# Designing a small binder for FMP52

A lone tryptophan sits among the leucines and phenylalanines of a site on the mitochondrial protein FMP52, where helices meet loops. What should a 63-residue minibinder offer such a surface? Every structure and every effect on binding here comes from a computer prediction, not a measurement.

The target: MTAFIVGSSGLVGNYILKHAPEYYSNVVSLSRSKPDNSENDQITTILEKNSDEWTKQIDNFQLKEDNTAFFSGLGTTKAAAGGIENQRLIDYDLNLNLAKAAKAKGFKKYILISSYGASKDSKFPYLKMKGELEDAVKDLGFESTIILQPGVLLGDRKISKGFGNNLMVSLTSWSTGTPFSKYLFNPIHGEDVAKAALKLAQKETSEKVVVVGGSELYDIARS

The starting binder: DEMSLEDARNVYQYARMMLADFAEANGGGNFKDEADRKMYEALRKAVTISRQEVIKLAEEEAQ

Predicted complex (target, then binder):
């Protein structure tokens, strides 16, 4: 079983890299620099500082196994300096081009870490871009497409230590007249998102597209 | 009260990003649509509340 991971230096992507050896005998990471948690005999790191060359790295990759999954954690970090528009162009174009390369290479499963509330109709340009990306990768026709939609990502803390119910209650109680805003902050630890992604990738299902967000992510991570 | 300072900072930064993202695309703070104005106000409140939590937790760690 082979897992190929991009965005492995990001919060969720690094936890996917850390835990992938529990499920995959061959784990490959493509990143600009060596990610944390990459010191493992089952992990091969491909370092490429120029992201324009990342599709070539996928094109040249020797995919020898039938049970193969491509994980993208790109764009799961905090907003970059230089404006939201520049971040969107980089995250959308690179992410989609890599998904196309993965499809052409013959990866069977594609797993995308998206965002809660992602929709092509969103009034939040970030969520609109995420929704457009989700739609575009669904159209690529992988044997299995798995999309996770977490809310705000928490650091290394586990879900059981929590995210202060008082803070989240306060945030939701001030969102009068905008019920959608109650769900924008549905916080989850990046490790639980990663565990859910890996567990969903192991399931054999007749559904070609699976989209999971909200409290269901917690349930899957803990199952 | 159980949230770490690091996680509270993540919530704060997310709220700031969403506020800026929404405002830039939908009127820059001068909204004509009542629903957009209410969303903007809710996001501003989220930034204020999450910022106050970061300050509280930072002060607790300084003790």
């Amino acid at each position: 079983m082979t897992a190929f991971i991009v965005g492995s230096s990001g919060l969720v992507g690094n936890y996917i890299l850390k835990h992938a050896p529990e499920y995959y005998s061959n784990v490959v990471s493509l990143s600009r620099s060596k990610p944390d948690n990459s010191e493992n005999d089952q992990i091969t790191t491909i370092l490429e500082k120029n992201s324009d060359e990342w599709t070539k790295q996928i094109d040249n990759f020797q995919l020898k196994e039938d049970n193969t999954a491509f994980f993208s954690g790109l764009g799961t970090t905090k907003a970059a300096a230089g404006g939201i528009e520049n971040q969107r162009l980089i995250d959308y174009d690179l992410n989609l081009n890599l998904a196309k390369a993965a499809k052409a290479k013959g990866f069977k499963k594609y797993i995308l870490i998206s965002s809660y509330g992602a929709s092509k109709d969103s009034k939040f340009p970030y969520l609109k871009m995420k929704g457009e990306l989700e739609d575009a990768v669904k159209d690529l026709g992988f044997e299995s497409t798995i999309i996770l939609q977490p809310g705000v990502l928490l650091g290394d803390r586990k879900i059981s230590k929590g995210f202060g119910n008082n803070l989240m209650v306060s945030l939701t109680s001030w969102s009068t007249g905008t019920p959608f805003s109650k769900y924008l902050f549905n916080p989850i630890h990046g490790e639980d998102v990663a565990k859910a992604a890996l567990k969903l990738a192991q399931k054999e299902t007749s559904e070609k597209v699976v989209v999971v967000g909200g409290s269901e992510l917690y349930d899957i991570a803990r199952s | 009260d159980e949230m770490s300072l690091e996680d509270a900072r993540n919530v704060y930064q997310y709220a700031r990003m969403m506020l800026a993202d929404f405002a830039e695309a939908n009127g820059g703070g001068n909204f004509k649509d009542e629903a957009d104005r209410k969303m903007y106000e809710a996001l501003r409140k989220a930034v204020t509340i999450s910022r106050q939590e970061v300050i509280k937790l930072a002060e607790e760690e300084a003790q």

The binder's first helix runs across the target's V152, L184, F185 and the stretch from K123 to L127. Its second helix lies alongside, reaching the target's F124, W174 and F185. All mutations are in the binder, and each mutant is made from the running best and compared with it.

## The middle of the first helix and its neighbours

Does the Y14->F mutant hold on to the target more tightly? Seemingly yes: its predicted grip improves, and it becomes the running best. The tyrosine lies against the target's V152, L184 and F185 and hydrogen-bonds to the L184 backbone. Phenylalanine gives up that bond, keeps those neighbours and adds the target's A79. Elsewhere, the binder's L43 reaches target F185, while its N10 loses a backbone hydrogen bond to target L153. This greasy patch apparently values the ring more than the hydroxyl.

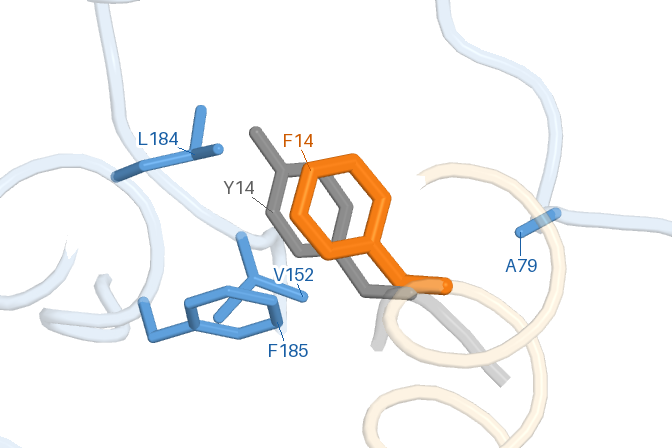
Y14->F beside the target's A79, V152, L184 and F185, with the old side chain gray, the new one orange and the target's residues blue. These views use one predicted model apiece and draw its polar contacts as dashes; the description keeps to bonds found in a majority of the models.

Does F14->K/K45->R/I49->D favour or disfavour binding? It is predicted to disfavour it strongly, and the mutant cannot be placed reliably on the target. In the second helix, K45 only grazes the target's T176, and I49 rests on its S170. Turning F14 and I49 into charged residues plausibly costs hydrophobic contact, though the three mutations cannot be separated.

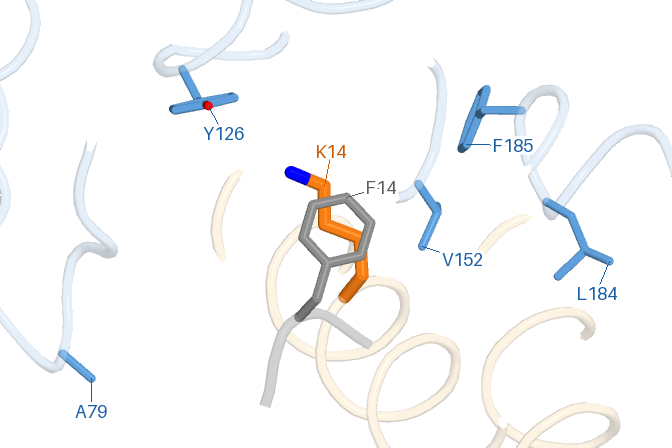
F14->K near the target's A79, Y126, V152, L184 and F185.

Would ordering F14->H/A42->S/E53->V give us a better binder? No, a far worse one, by prediction. Of the phenylalanine's partners, histidine keeps only the target's V152, and the binder's A15, L43 and A46 all leave target F185. The new S42 and V53, in the second helix, merely brush the target. A smaller, more polar ring may be unable to anchor this patch.

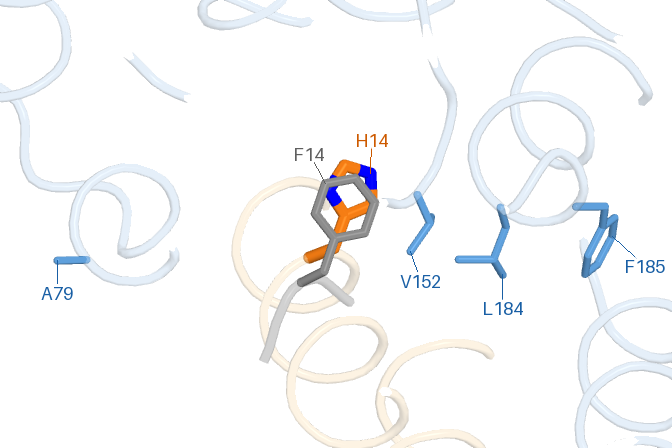
F14->H with the target's A79, V152, L184 and F185.

Would M17->S/A42->T/E53->N outcompete the running best? No, it is expected to lose heavily. M17, on the first helix, leans on the target's Y126, and the short serine loses that contact. Positions 42 and 53 make no lasting contact before or after, so the missing methionine is a suspect, though it is not tested alone.

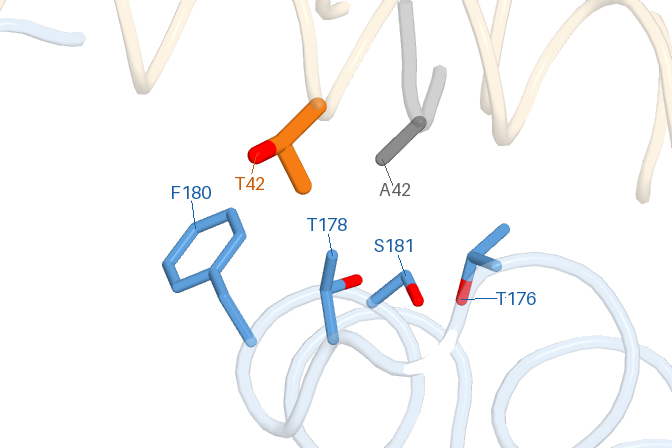
A42->T near the target's T176, T178, F180 and S181.

Does F14->Y/M17->E/F22->Y tighten the grip? Seemingly not; the modelled grip loosens greatly. Y14 recovers its hydrogen bond to the target's L184, and Y22 stays against the target's K123 and F124 as F22 does. E17, however, leaves target Y126 for T77, and the binder's D33 loses its salt bridge to target K123. Again, a polar residue at 17 accompanies a loss.

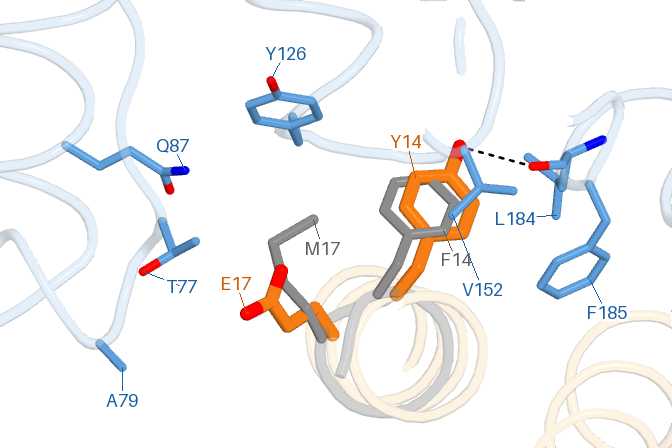
F14->Y/M17->E among the target's T77, A79, Q87, Y126, V152, L184 and F185.

Which way does F14->Y/N26->F/A46->V push binding? Strongly against it, according to the prediction. F26, late in the first helix, loses the asparagine's hydrogen bond to the target's K123 backbone. In the second helix, V46 trades target F185 for L171, W174, S175 and F180, while the ring at 14 moves to target F180 and Y183. Tyrosine fits the original patch in the starting design, so the other mutations probably drive this rearrangement.

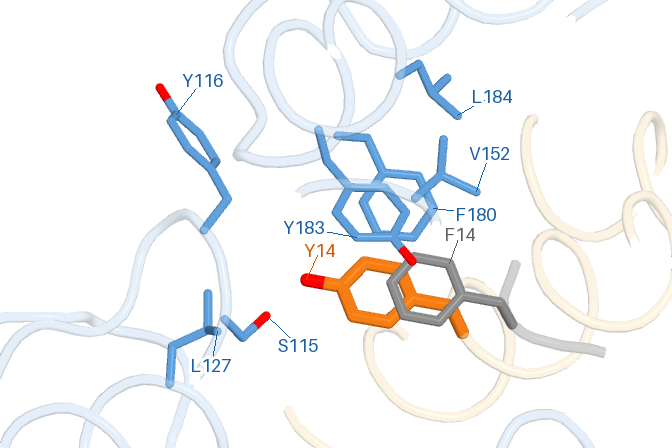
F14->Y with the target's S115, Y116, L127, V152, F180, Y183 and L184.

## The two ends of the first helix

Would N10->R be a better binder to order? No, it is predicted to be about equivalent. Early in the first helix, N10 rests against the target's K78. Arginine instead skims the target's L11, V152, L153 and G155, and the binder's E6 loses its salt bridge to target K78. Gains and losses may cancel, and the mutation is not kept.

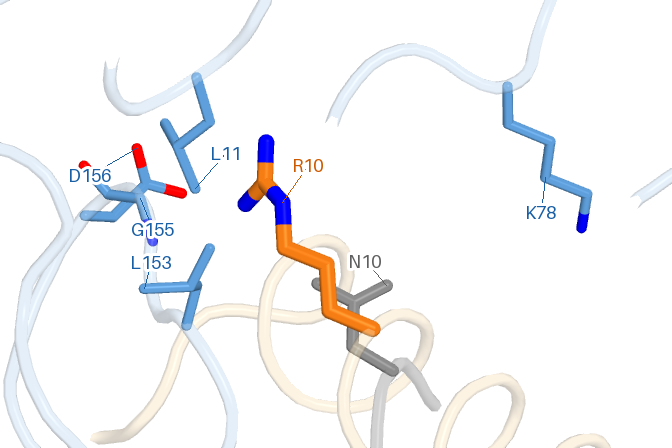
N10->R near the target's L11, K78, L153, G155 and D156.

Could D21->W/F22->A/A46->V beat the running best to the target? No, it is predicted to fall far behind, with no dependable bound arrangement. D21 nestles against the target's P125 and Y126 and hydrogen-bonds to the Y126 backbone, a role tryptophan is poorly suited to. Alanine removes the ring lying on target K123 and F124, and valine adds bulk beside target F185. Any of these could be costly.

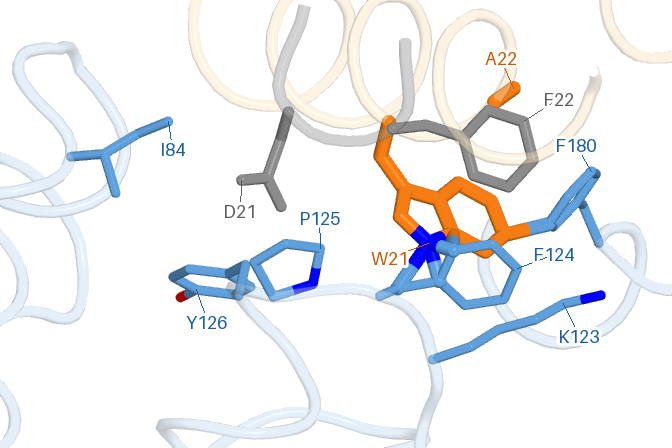
D21->W/F22->A beside the target's I84, K123, F124, P125, Y126 and F180.

Does Q13->D/M18->L/A25->I hold the target more firmly? Seemingly not; the predicted hold is far weaker, and its position is uncertain. All three lie on the first helix: Q13 meets the target's A79, M18 reaches its F124, L127 and L184, and A25 sits against its P125. Branched replacements may fit poorly where a flexible methionine and a small alanine serve, but that is only an inference.

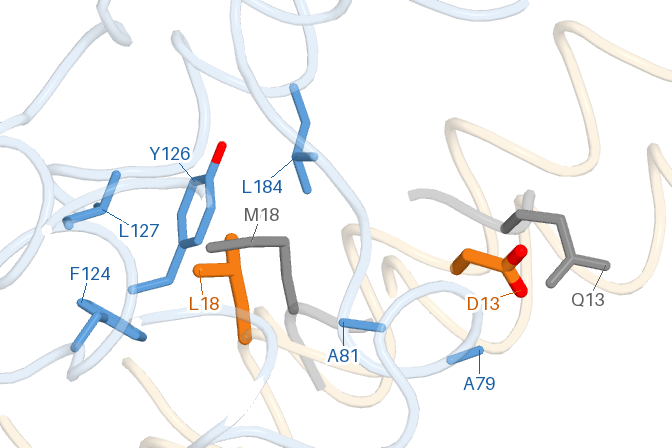
M18->L and Q13->D with the target's A79, A81, F124, Y126, L127 and L184.

Does D7->N/N10->R/G28->N help or hinder binding? It is predicted to help, and all three mutations enter the running best. N7 keeps the aspartate's hydrogen bonds to the backbone of target G155 and D156, without bringing a negative charge close to D156. R10 now settles against target L154 and G155, while N28, in the loop after the helix, makes no lasting contact. Since N10->R alone changes little, the gain seems to need at least one of its companions, and charge relief at 7 is a plausible reason.

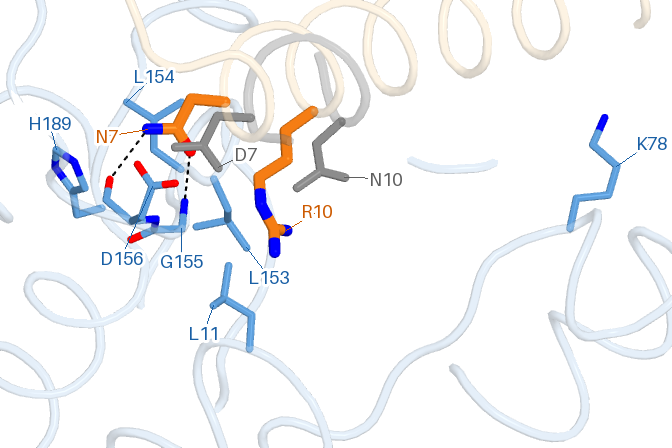
D7->N/N10->R beside the target's L11, K78, L153, L154, G155, D156 and H189.

## Where both helices meet the target

Should we order F14->L/D21->E/L43->M in hope of a better binder? No, the prediction is for a much worse one, with no trustworthy placement. The mutations look conservative, yet leucine removes the ring beside target V152, L184 and F185, glutamate lengthens the side chain at target Y126, and methionine replaces a leucine spanning target F124 and F185. Shape may matter here as much as chemical class.

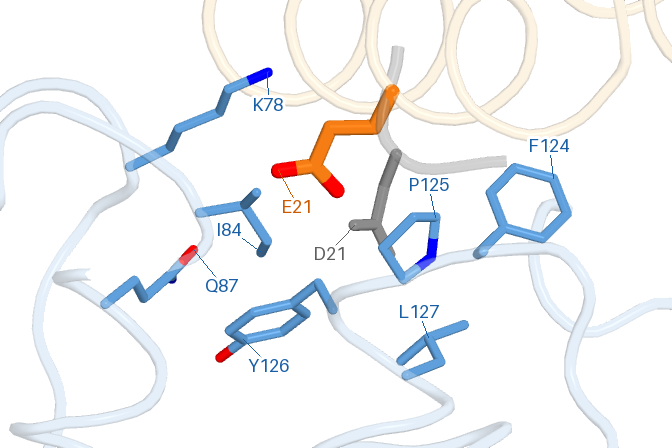
D21->E near the target's K78, I84, Q87, F124, P125, Y126 and L127.

Would A15->V win a contest with the running best? No, it is expected to lose by a wide margin. A15, on the first helix, sits against the target's F185, whereas valine only grazes L184. The binder shifts, its F14 picks up target F180 and Y183, and its S4 loses a hydrogen bond to target D156. This single mutation suggests there is little room beyond a methyl group.

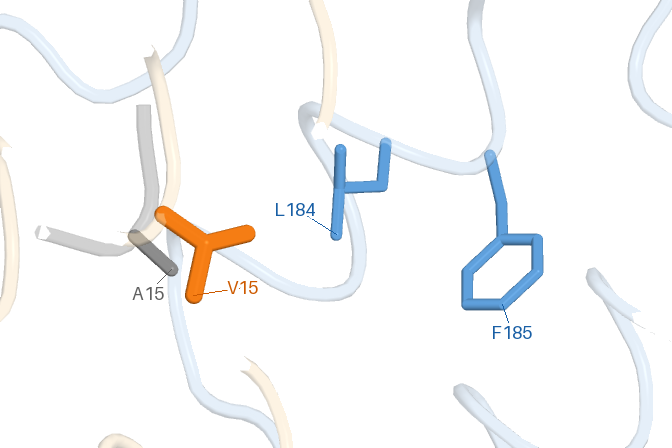
A15->V beside the target's L184 and F185.

Does E6->D/A42->G/K56->R strengthen the grip? Seemingly yes: the computed grip tightens, and this mutant becomes the running best. D6, early in the first helix, remains near the like charge of target D156. In the second helix, G42 gives up a faint touch on target W174, and position 56 has no steady partner either way. The binder's K45 and I49 also lose contact with target W174 and L167, respectively. The contacts do not explain the gain.

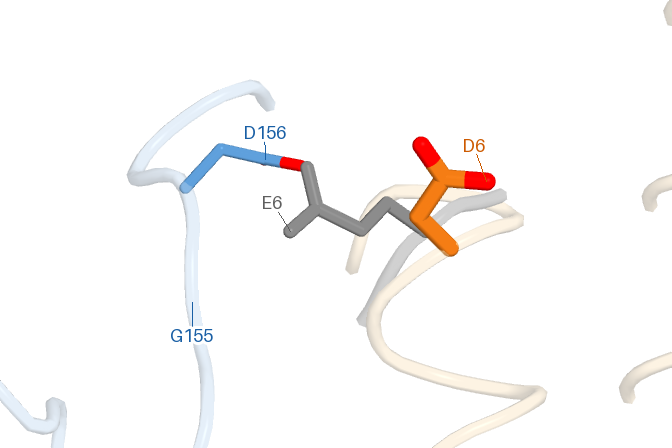
E6->D near the target's G155 and D156.

Is F14->W/A15->F/L19->A favourable for binding? No, it is predicted to be unfavourable. W14 keeps the target's V152 but exchanges L184 and F185 for Y183. F15 leaves target F185 for L171, F180 and L184, and the binder's L43 loses F185 too. Position 19 stays clear of the target. The larger rings find partners, but apparently at the expense of the close fit around F185.

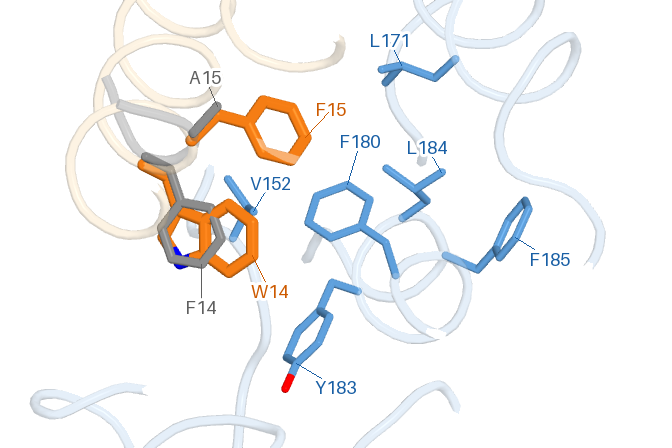
F14->W/A15->F among the target's V152, L171, F180, Y183, L184 and F185.

## Along the binding face of the first helix

Would an order for V11->I/M17->W/D21->Y bring a better binder? No, a much poorer one is predicted. I11 moves from the target's V152 to L154 and L167, and W17 leaves target Y126 for T77. Y21 touches more of the target and hydrogen-bonds to its Q87, but loses the bond to its Y126 backbone. The new contacts do not seem to replace the old ones.

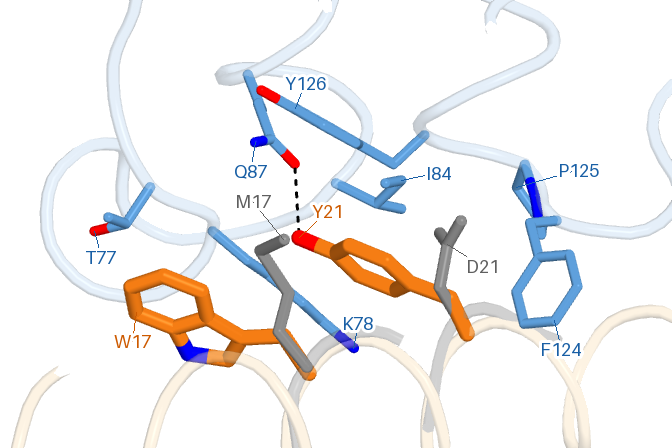
D21->Y and M17->W with the target's T77, K78, I84, Q87, F124, P125 and Y126.

Would V11->N/F22->N/E53->M displace the running best from the target? No, it is expected to lose badly, and no reliable complex emerges. Asparagines replace the valine against target V152 and the ring against target K123 and F124, probably stripping hydrophobic contact from two separate places. E53 has no steady target partner to lose.

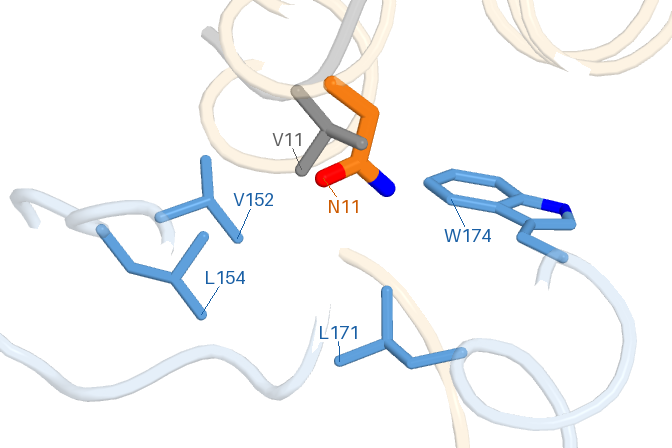
V11->N, laid onto the earlier design's pose, near the target's V152, L154, L171 and W174.

Does D6->E/A25->I/G42->N cling more tightly? Seemingly not; its predicted grip is far looser. E6 touches the like-charged target D156, and N42 meets target W174. I25 still contacts target P125, but the binder's N26 loses its hydrogen bond to target K123, and its L43 leaves target F185. Extra bulk at 25 or 42 may prise the surfaces apart.

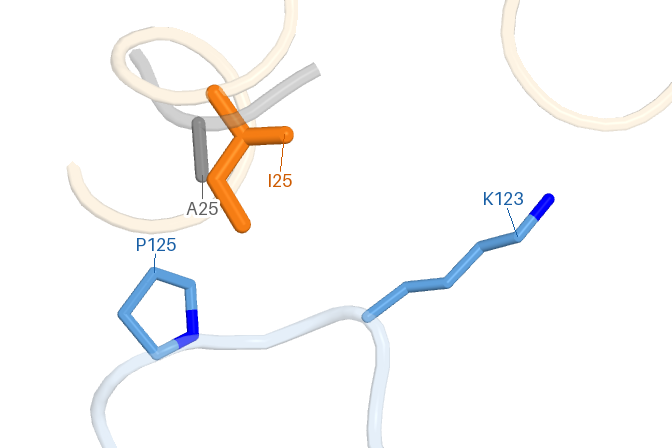
A25->I beside the target's K123 and P125.

## The whole interface

The best design overall carries E6->D/D7->N/N10->R/Y14->F/G28->N/A42->G/K56->R. It is predicted to bind far better than the start, with a confidently modelled interface.

Its sequence: DEMSLDNARRVYQFARMMLADFAEANGNGNFKDEADRKMYEGLRKAVTISRQEVIRLAEEEAQ

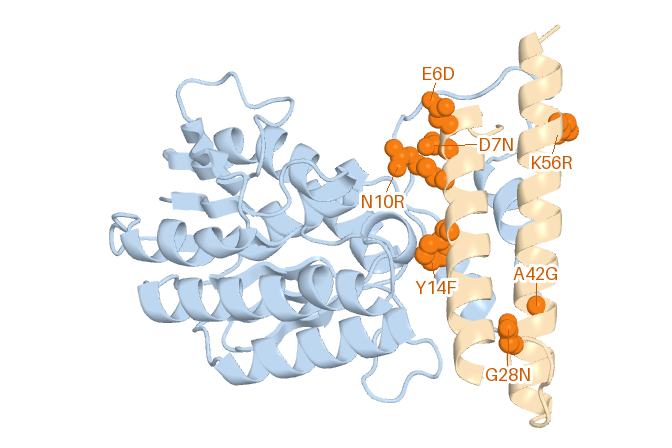
The final complex, with the target pale blue, the binder pale orange and side chains that differ from the start as orange spheres.

So what does this target want? The predictions favour phenylalanine at binder position 14, against target V152, L184 and F185, and a small alanine at 15. Single mutations support both choices. The remaining preferences come from grouped mutations and retained contacts, so they are less certain.

Around that centre, the favoured binder keeps V11 on target V152, and L43 and a small A46 on target F185. Its M17, M18 and F22 give hydrophobic cover to the target's K123 to L127 stretch, with a small A25 against target P125. Short polar side chains supply hydrogen bonds: binder D21 to the target's Y126 backbone, N26 to its K123 backbone, and N7 to its G155 and D156 backbone. Binder R10 lies along target L154 and G155, while D33 and D36 pair with the charge of target K123.

The predictions weigh against polar or charged replacements on the hydrophobic face, extra bulk at binder positions 15, 25 and 46, and larger side chains that give up D21's backbone hydrogen bond.